Researcher: A tryptophan sits on a strand at the binding site of our target, an MSP domain-containing protein.

The target sequence is: MDIEDNDESETGFGAAGLLSRGNREDLPTLTLSAGMPLADSGEWKLKSGRYYEMEIEADGSQELALVGSGFFRAIWIDEIVIEGIEIRPMAIDSLEFDEAGTAEISFIAIKPGAYMLQVPGSSLQKIDITIE

The starting 93-residue minibinder is: SEIEEVANQIAIFIVALVGTIKKIAEWKKALVKTRQKLADNPGMDGKERKKNERLAVKLAESITYYTQLKVDIIEVIAAKSAKLAKLIAEANQ

Modelled complex:
């Protein structure tokens, strides 16, 4: 009982169980492929205070970026994982895949609002995201 | 229960808040060091100088970005805390 409080104090900032893979919700995979939709659904509803993982898969068919300046500013990014390398970025605005590859972004949704992720210049390769 | 859900959300927001504060502090320290290095070495190689100047810009931008994120996190914590207080008061009737 008091040990749990003491353990929490010892880690200081280590609510590690709250950011474990078991507490994380997996979002549908985003696909970066020339001319193809990003996902089966063009709309996502997220809950503020929930911990998510977003997987992005690029097939290398074209050099494609995913831009979401408003969305990335409304979340707290825990880490980005590429090929087993964990990245804790200073800030991100977009991701670009020059070749085939996969990236995972683990994050907490923070600021309620309406946001978007899209391939730049594409009105069809986008996802409207609501954080509630 | 709704109380448990809101309490868990607040706990997760606190983790994010603490992480944000820590990153800002680390970047402010790094920014001070980078600017001091530039000031103390006017004869620094041109490539090295440009590298340090770009680093200082990126640190300042990240500090600004995360300072706003900190404000946003505090605002959602305040809103969720108010909701939690109402739920607890209703449950105690």
């Amino acid at each position: 009982m008091d040990i749990e409080d003491n353990d929490e104090s010892e880690t200081g900032f280590g609510a590690a169980g709250l950011l474990s893979r078991g507490n994380r919700e997996d979002l549908p995979t985003l696909t970066l492929s020339a001319g193809m939709p990003l996902a089966d659904s063009g709309e996502w509803k997220l809950k503020s205070g929930r911990y998510y993982e977003m997987e992005i898969e690029a097939d290398g068919s074209q050099e494609l970026a995913l831009v979401g300046s408003g969305f990335f500013r409304a979340i707290w990014i825990d880490e980005i994982v590429i090929e087993g390398i964990e990245i804790r970025p200073m800030a991100i605005d977009s991701l670009e895949f020059d070749e085939a590859g996969t990236a995972e972004i683990s994050f907490i949704a923070i600021k309620p609002g309406a946001y978007m992720l899209q391939v730049p210049g594409s009105s069809l390769q986008k996802i409207d995201i609501t954080i509630e | 229960s709704e109380i448990e859900e809101v309490a868990n959300q607040i706990a997760i927001f606190i983790v994010a808040l603490v992480g944000t504060i820590k990153k800002i502090a680390e970047w402010k320290k790094a920014l001070v060091k980078t600017r001091q290095k530039l000031a103390d070495n006017p004869g620094m190689d041109g490539k090295e100088r440009k590298k340090n100047e770009r680093l200082a810009v990126k640190l300042a931008e990240s500090i600004t970005y995360y300072t706003q994120l900190k404000v946003d996190i505090i605002e959602v914590i305040a809103a969720k805390s108010a909701k939690l207080a109402k739920l607890i008061a209703e449950a105690n009737q």

Modeller: Two binder helices lie across that site. All structures and binding effects here come from computational prediction, not from experiment.

Researcher: Binder I73, on helix 2, rests against target I110. How does I73M fare against the start, our first reference?

Modeller: It is predicted to fare worse. No reliable bound arrangement emerges, so contacts cannot explain why, though methionine may be too long or flexible here.

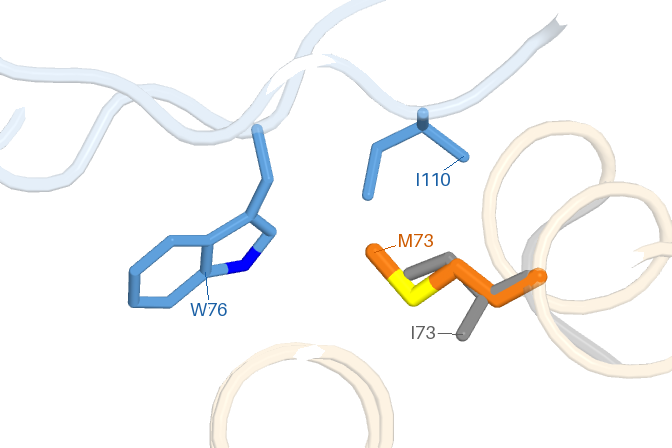
I73M near target W76 and I110, with the old side chain gray, the new one orange and target residues blue. Dashes in these pictures mark polar contacts in a single prediction; the text follows the consensus of the predictions, so the two can differ.

Researcher: Binder A11, on helix 1, grazes target L18, while D72, on helix 2, skims target R73, I110 and K111. What happens with A11R+D72Y?

Modeller: Predicted binding stays put, as does the reference. The arginine meets target L18, and the tyrosine meets target I110, K111 and P112. However, the binder shifts and loses its hydrogen bonds to target W76, so gains and losses may cancel.

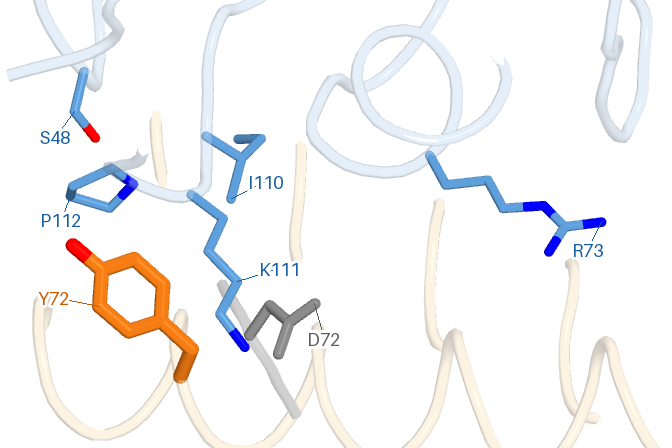
D72Y near target R73, I110, K111 and P112.

Researcher: How would you describe the impact of I73L, again at the binder's contact with target I110?

Modeller: Most likely negligible in the prediction, so the reference stands. Leucine still touches I110, although some contacts elsewhere slip. Given the methionine result, a branched hydrophobic side chain seems to suit this spot.

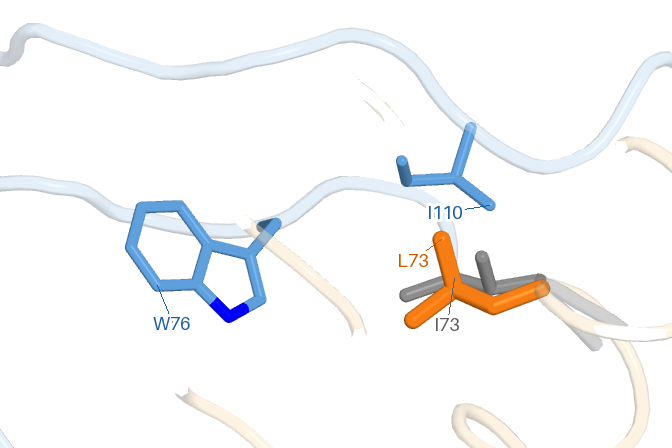
I73L beside target W76 and I110.

Researcher: True or false: D72Q, replacing the aspartate that brushes target R73, I110 and K111, would boost affinity.

Modeller: False; predicted affinity falls sharply, and aspartate stays. The variant cannot be placed with confidence. Losing a negative charge beside two positive target residues is a plausible cause.

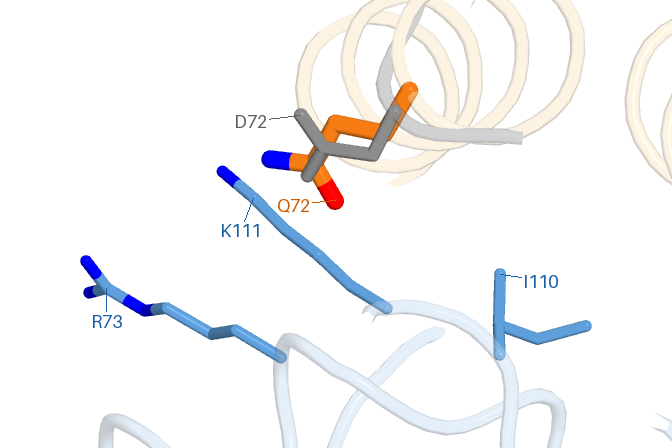
D72Q near target R73, I110 and K111.

Researcher: Binder I12, on helix 1, nestles against target L18, G49 and I108. How does I12M compare with the reference?

Modeller: It is predicted to fare better and becomes the reference. Methionine keeps those partners and adds target Y51. Its extra reach probably brings it to an aromatic surface that isoleucine misses.

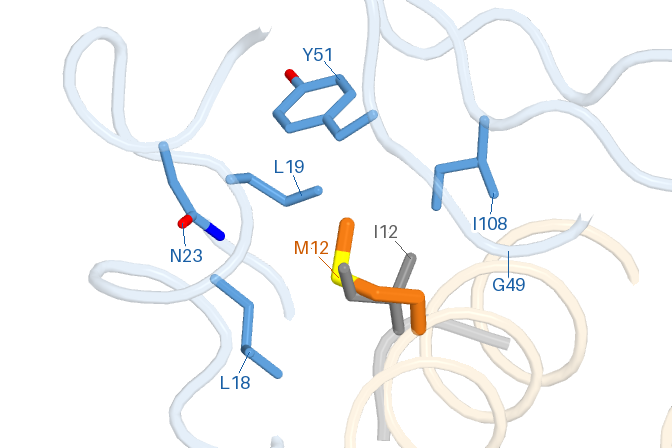
I12M among target L18, G49, Y51 and I108.

Researcher: On helix 1, binder F13 touches target S48, G49 and I110. On helix 2, Y65 contacts target R73 and A91, hydrogen-bonding to the arginine. What happens with F13L+Y65H?

Modeller: Computed binding increases, and both mutations join the reference. Leucine keeps only target G49 and histidine only target R73, while binder V76 and K80 gain target P112 and S48, respectively. Smaller side chains may let the helices settle, but neither mutation can be credited alone.

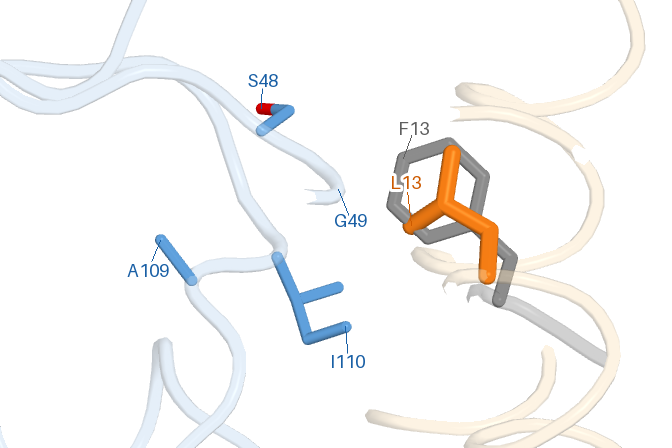
F13L near target S48, G49 and I110.

Researcher: Binder H65 now leans on target R73. What is the impact of H65Q?

Modeller: Most likely positive, by prediction, and it carries forward. Glutamine holds R73 and regains target A91, which binder Y66 now touches too. A flexible polar chain may fit here more easily than either ring.

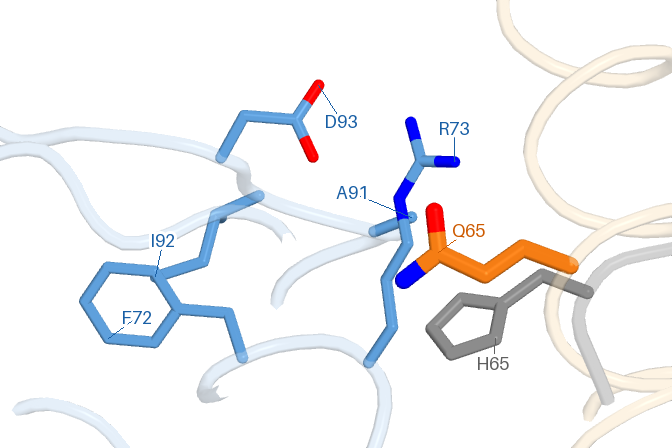
H65Q near target F72, R73, A91 and D93.

Researcher: Binder A16, on helix 1, lies against target W76 and hydrogen-bonds to it through the backbone. True or false: A16F would raise affinity.

Modeller: False; modelled affinity goes down, so alanine remains. Phenylalanine reaches target Y51, W76 and I108, but binder M12 loses target Y51, and binder Q65 and Y66 lose target A91. The ring seems to gain its contacts by displacing others.

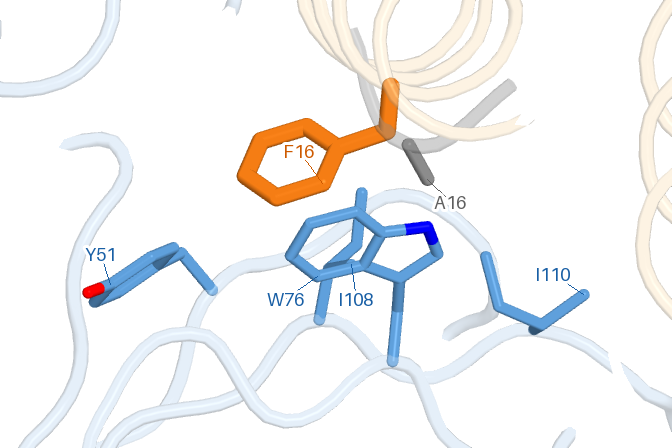
A16F among target Y51, W76, I108 and I110.

Researcher: In this reference, binder D72 lies against target K111 and forms a salt bridge with it. How does D72N fare?

Modeller: Far worse in the prediction, and it is dropped. Asparagine only skims target I110 and K111, and the contacts with target A91 disappear. Its size nearly matches aspartate's, which points to charge, as glutamine does. The tyrosine variant may compensate through its broad ring or its accompanying A11R.

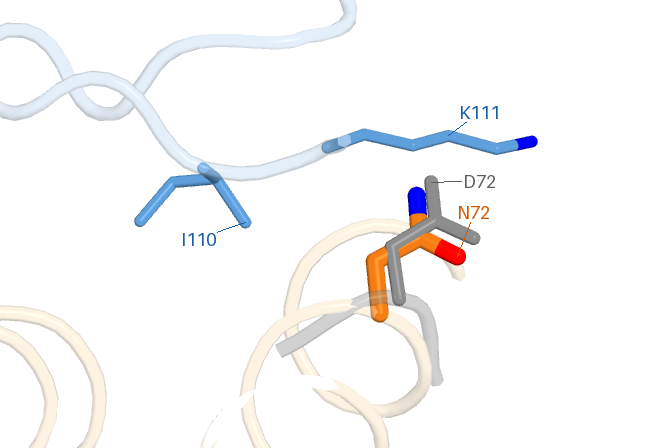
D72N beside target I110 and K111.

Researcher: Binder A11 still grazes target L18, and binder I73 still meets target I110. What does A11Q+I73L do to binding?

Modeller: Binding is expected to stay put, and neither mutation is kept. Glutamine hardly reaches L18, leucine maintains the I110 contact, and binder L13 picks up I110 as well. Leucine again looks like an adequate substitute for isoleucine.

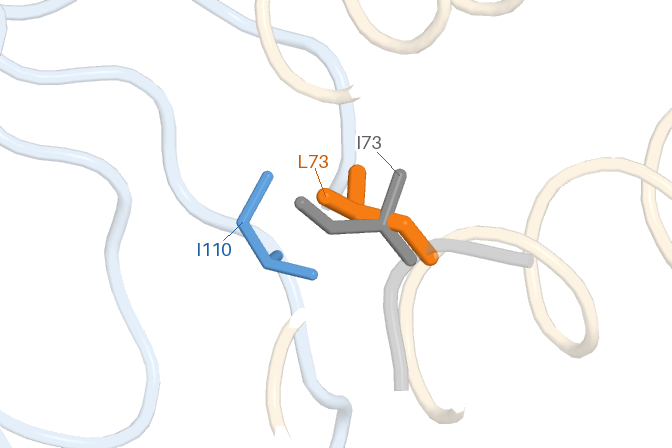
I73L beside target I110.

Researcher: Binder Y66, on helix 2, touches target A91. How would you describe the impact of Y66L?

Modeller: Most likely negative, as modelled, so tyrosine stays. Leucine contacts target M90 instead, while binder L59 loses M90, binder Q65 loses target R73, and binder A16 loses its hydrogen bond to target W76. The ring may help keep both helices seated.

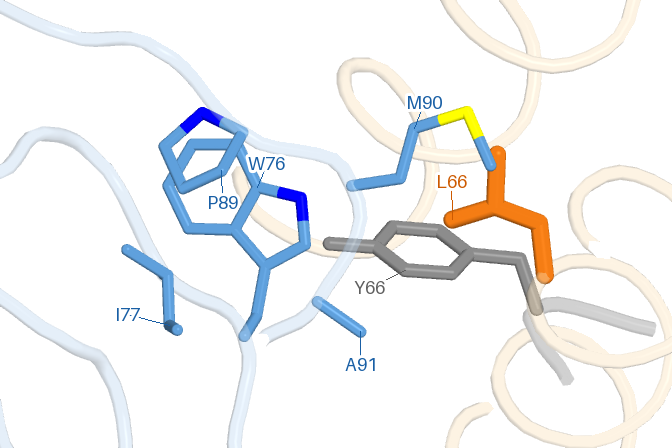
Y66L near target W76, M90 and A91.

Researcher: Binder W27, on helix 1, rests on target M90. True or false: W27L would boost affinity.

Modeller: False; computed affinity goes down, and the reference is unchanged. Leucine still touches M90, and binder Y66 gains a hydrogen bond to its backbone, but binder L59 and S62 let go of it. The bulky tryptophan probably organizes the binder around this target loop.

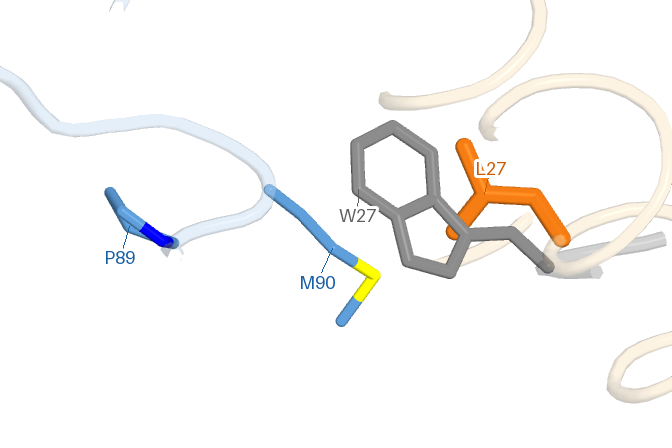
W27L beside target P89 and M90.

Researcher: Binder L69, on helix 2, sits against target I75, W76 and I110. How does L69E fare against the reference?

Modeller: It is predicted to fare far worse, so leucine is retained. There is no trustworthy pose to inspect, but burying a negative charge among these hydrophobic residues would probably be costly.

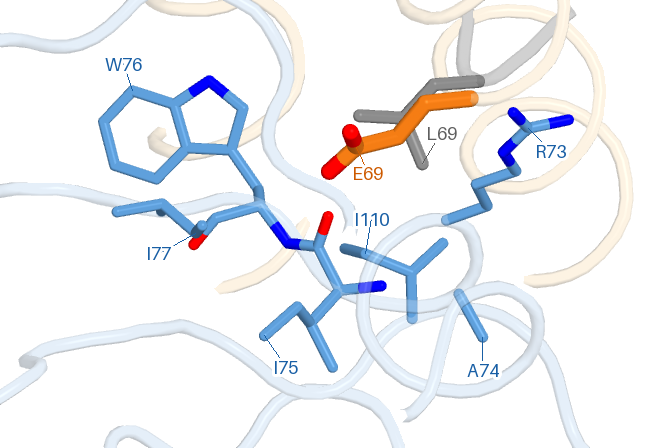
L69E laid onto the earlier design's pose, near target I75, W76 and I110.

Researcher: Binder S62, on helix 2, touches target M90 and hydrogen-bonds to the backbone of target A91. What happens with S62N?

Modeller: Predicted binding decreases, and serine stays. Asparagine keeps M90 but lacks the hydrogen bond, and binder Q65 loses A91. The short hydroxyl probably fits the spacing better than a longer amide.

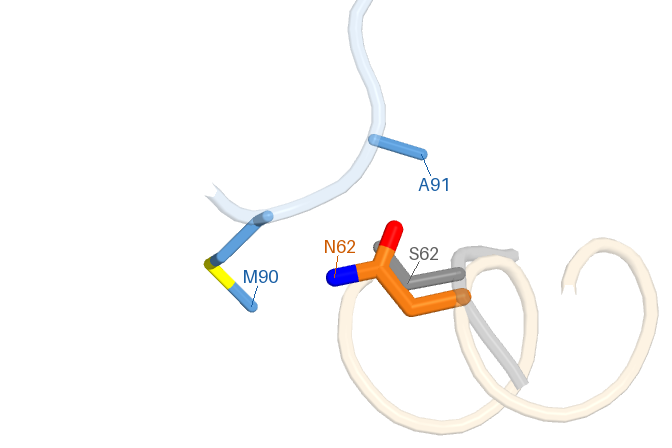
S62N beside target M90 and A91.

Researcher: Binder K33, on helix 1, has no consistent target partner. What is the impact of K33E?

Modeller: Most likely negligible, according to the prediction, and the reference keeps lysine. Glutamate finds no lasting contact either, so the reversed charge is presumably too distant to matter.

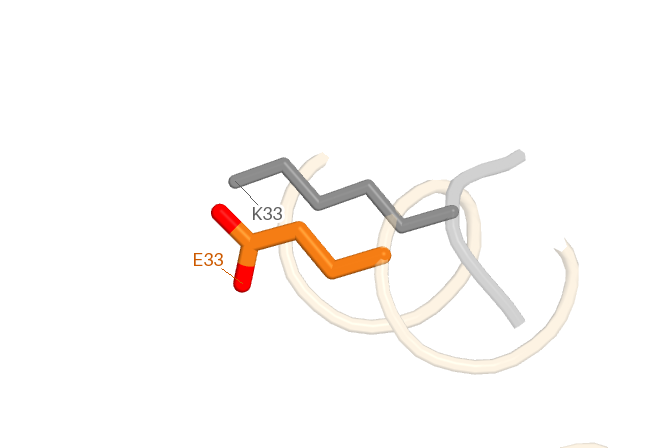
K33E, with no target residue close enough to draw.

Researcher: On helix 1, binder Q9 lies against target G49, and binder T20 hydrogen-bonds to target W76. True or false: Q9Y+T20W would raise affinity.

Modeller: False; predicted affinity drops steeply, and the pair is discarded. The bound arrangement is uncertain. Either large ring could crowd the interface, and the threonine hydroxyl is gone, but the mutations' effects cannot be separated.

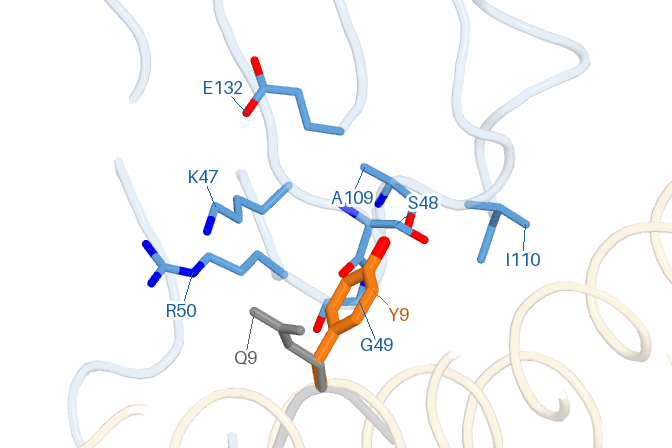
Q9Y laid onto the earlier design's pose, near target S48, G49 and R50.

Researcher: Which design is best overall?

Modeller: The one carrying I12M+F13L+Y65Q, which is predicted to bind far better than the start, with a confidently modelled interface.

Its sequence is: SEIEEVANQIAMLIVALVGTIKKIAEWKKALVKTRQKLADNPGMDGKERKKNERLAVKLAESITQYTQLKVDIIEVIAAKSAKLAKLIAEANQ

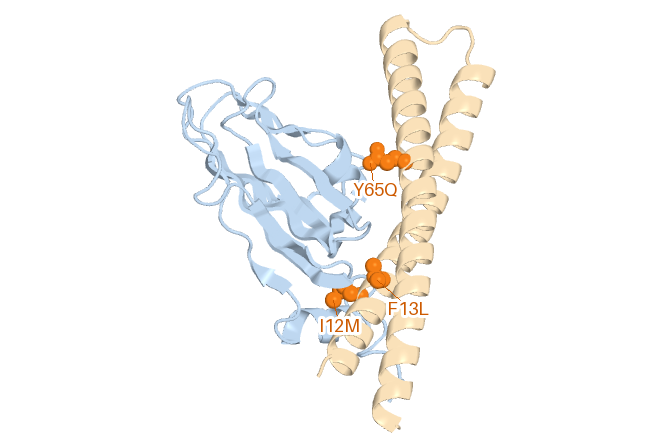
The final complex, with the target pale blue, the binder pale orange and side chains that differ from the start as orange spheres.

Researcher: What does this target want from a binder?

Modeller: The predictions favor a close hydrophobic fit around target W76 and I110: small alanine at binder position 16, leucine at 69, and isoleucine or leucine at 73, with methionine at 12 reaching target Y51. Binder W27 and Y66 supply aromatic bulk at the target's M90 and A91 loop.

Among polar residues, they favor aspartate at binder position 72 for target K111, serine at 62 for the loop backbone, and flexible glutamine at 65. The best design also has L13, Q9 and the hydrogen-bonding T20, though no variant isolates their contributions.

The predictions disfavor a negative charge at binder position 69, neutral amides at 72, methionine at 73, extra bulk at 16 or 62, leucine at 27 or 66, and large rings at 9 and 20 together. Added contacts seem to help only when the rest of the interface stays seated.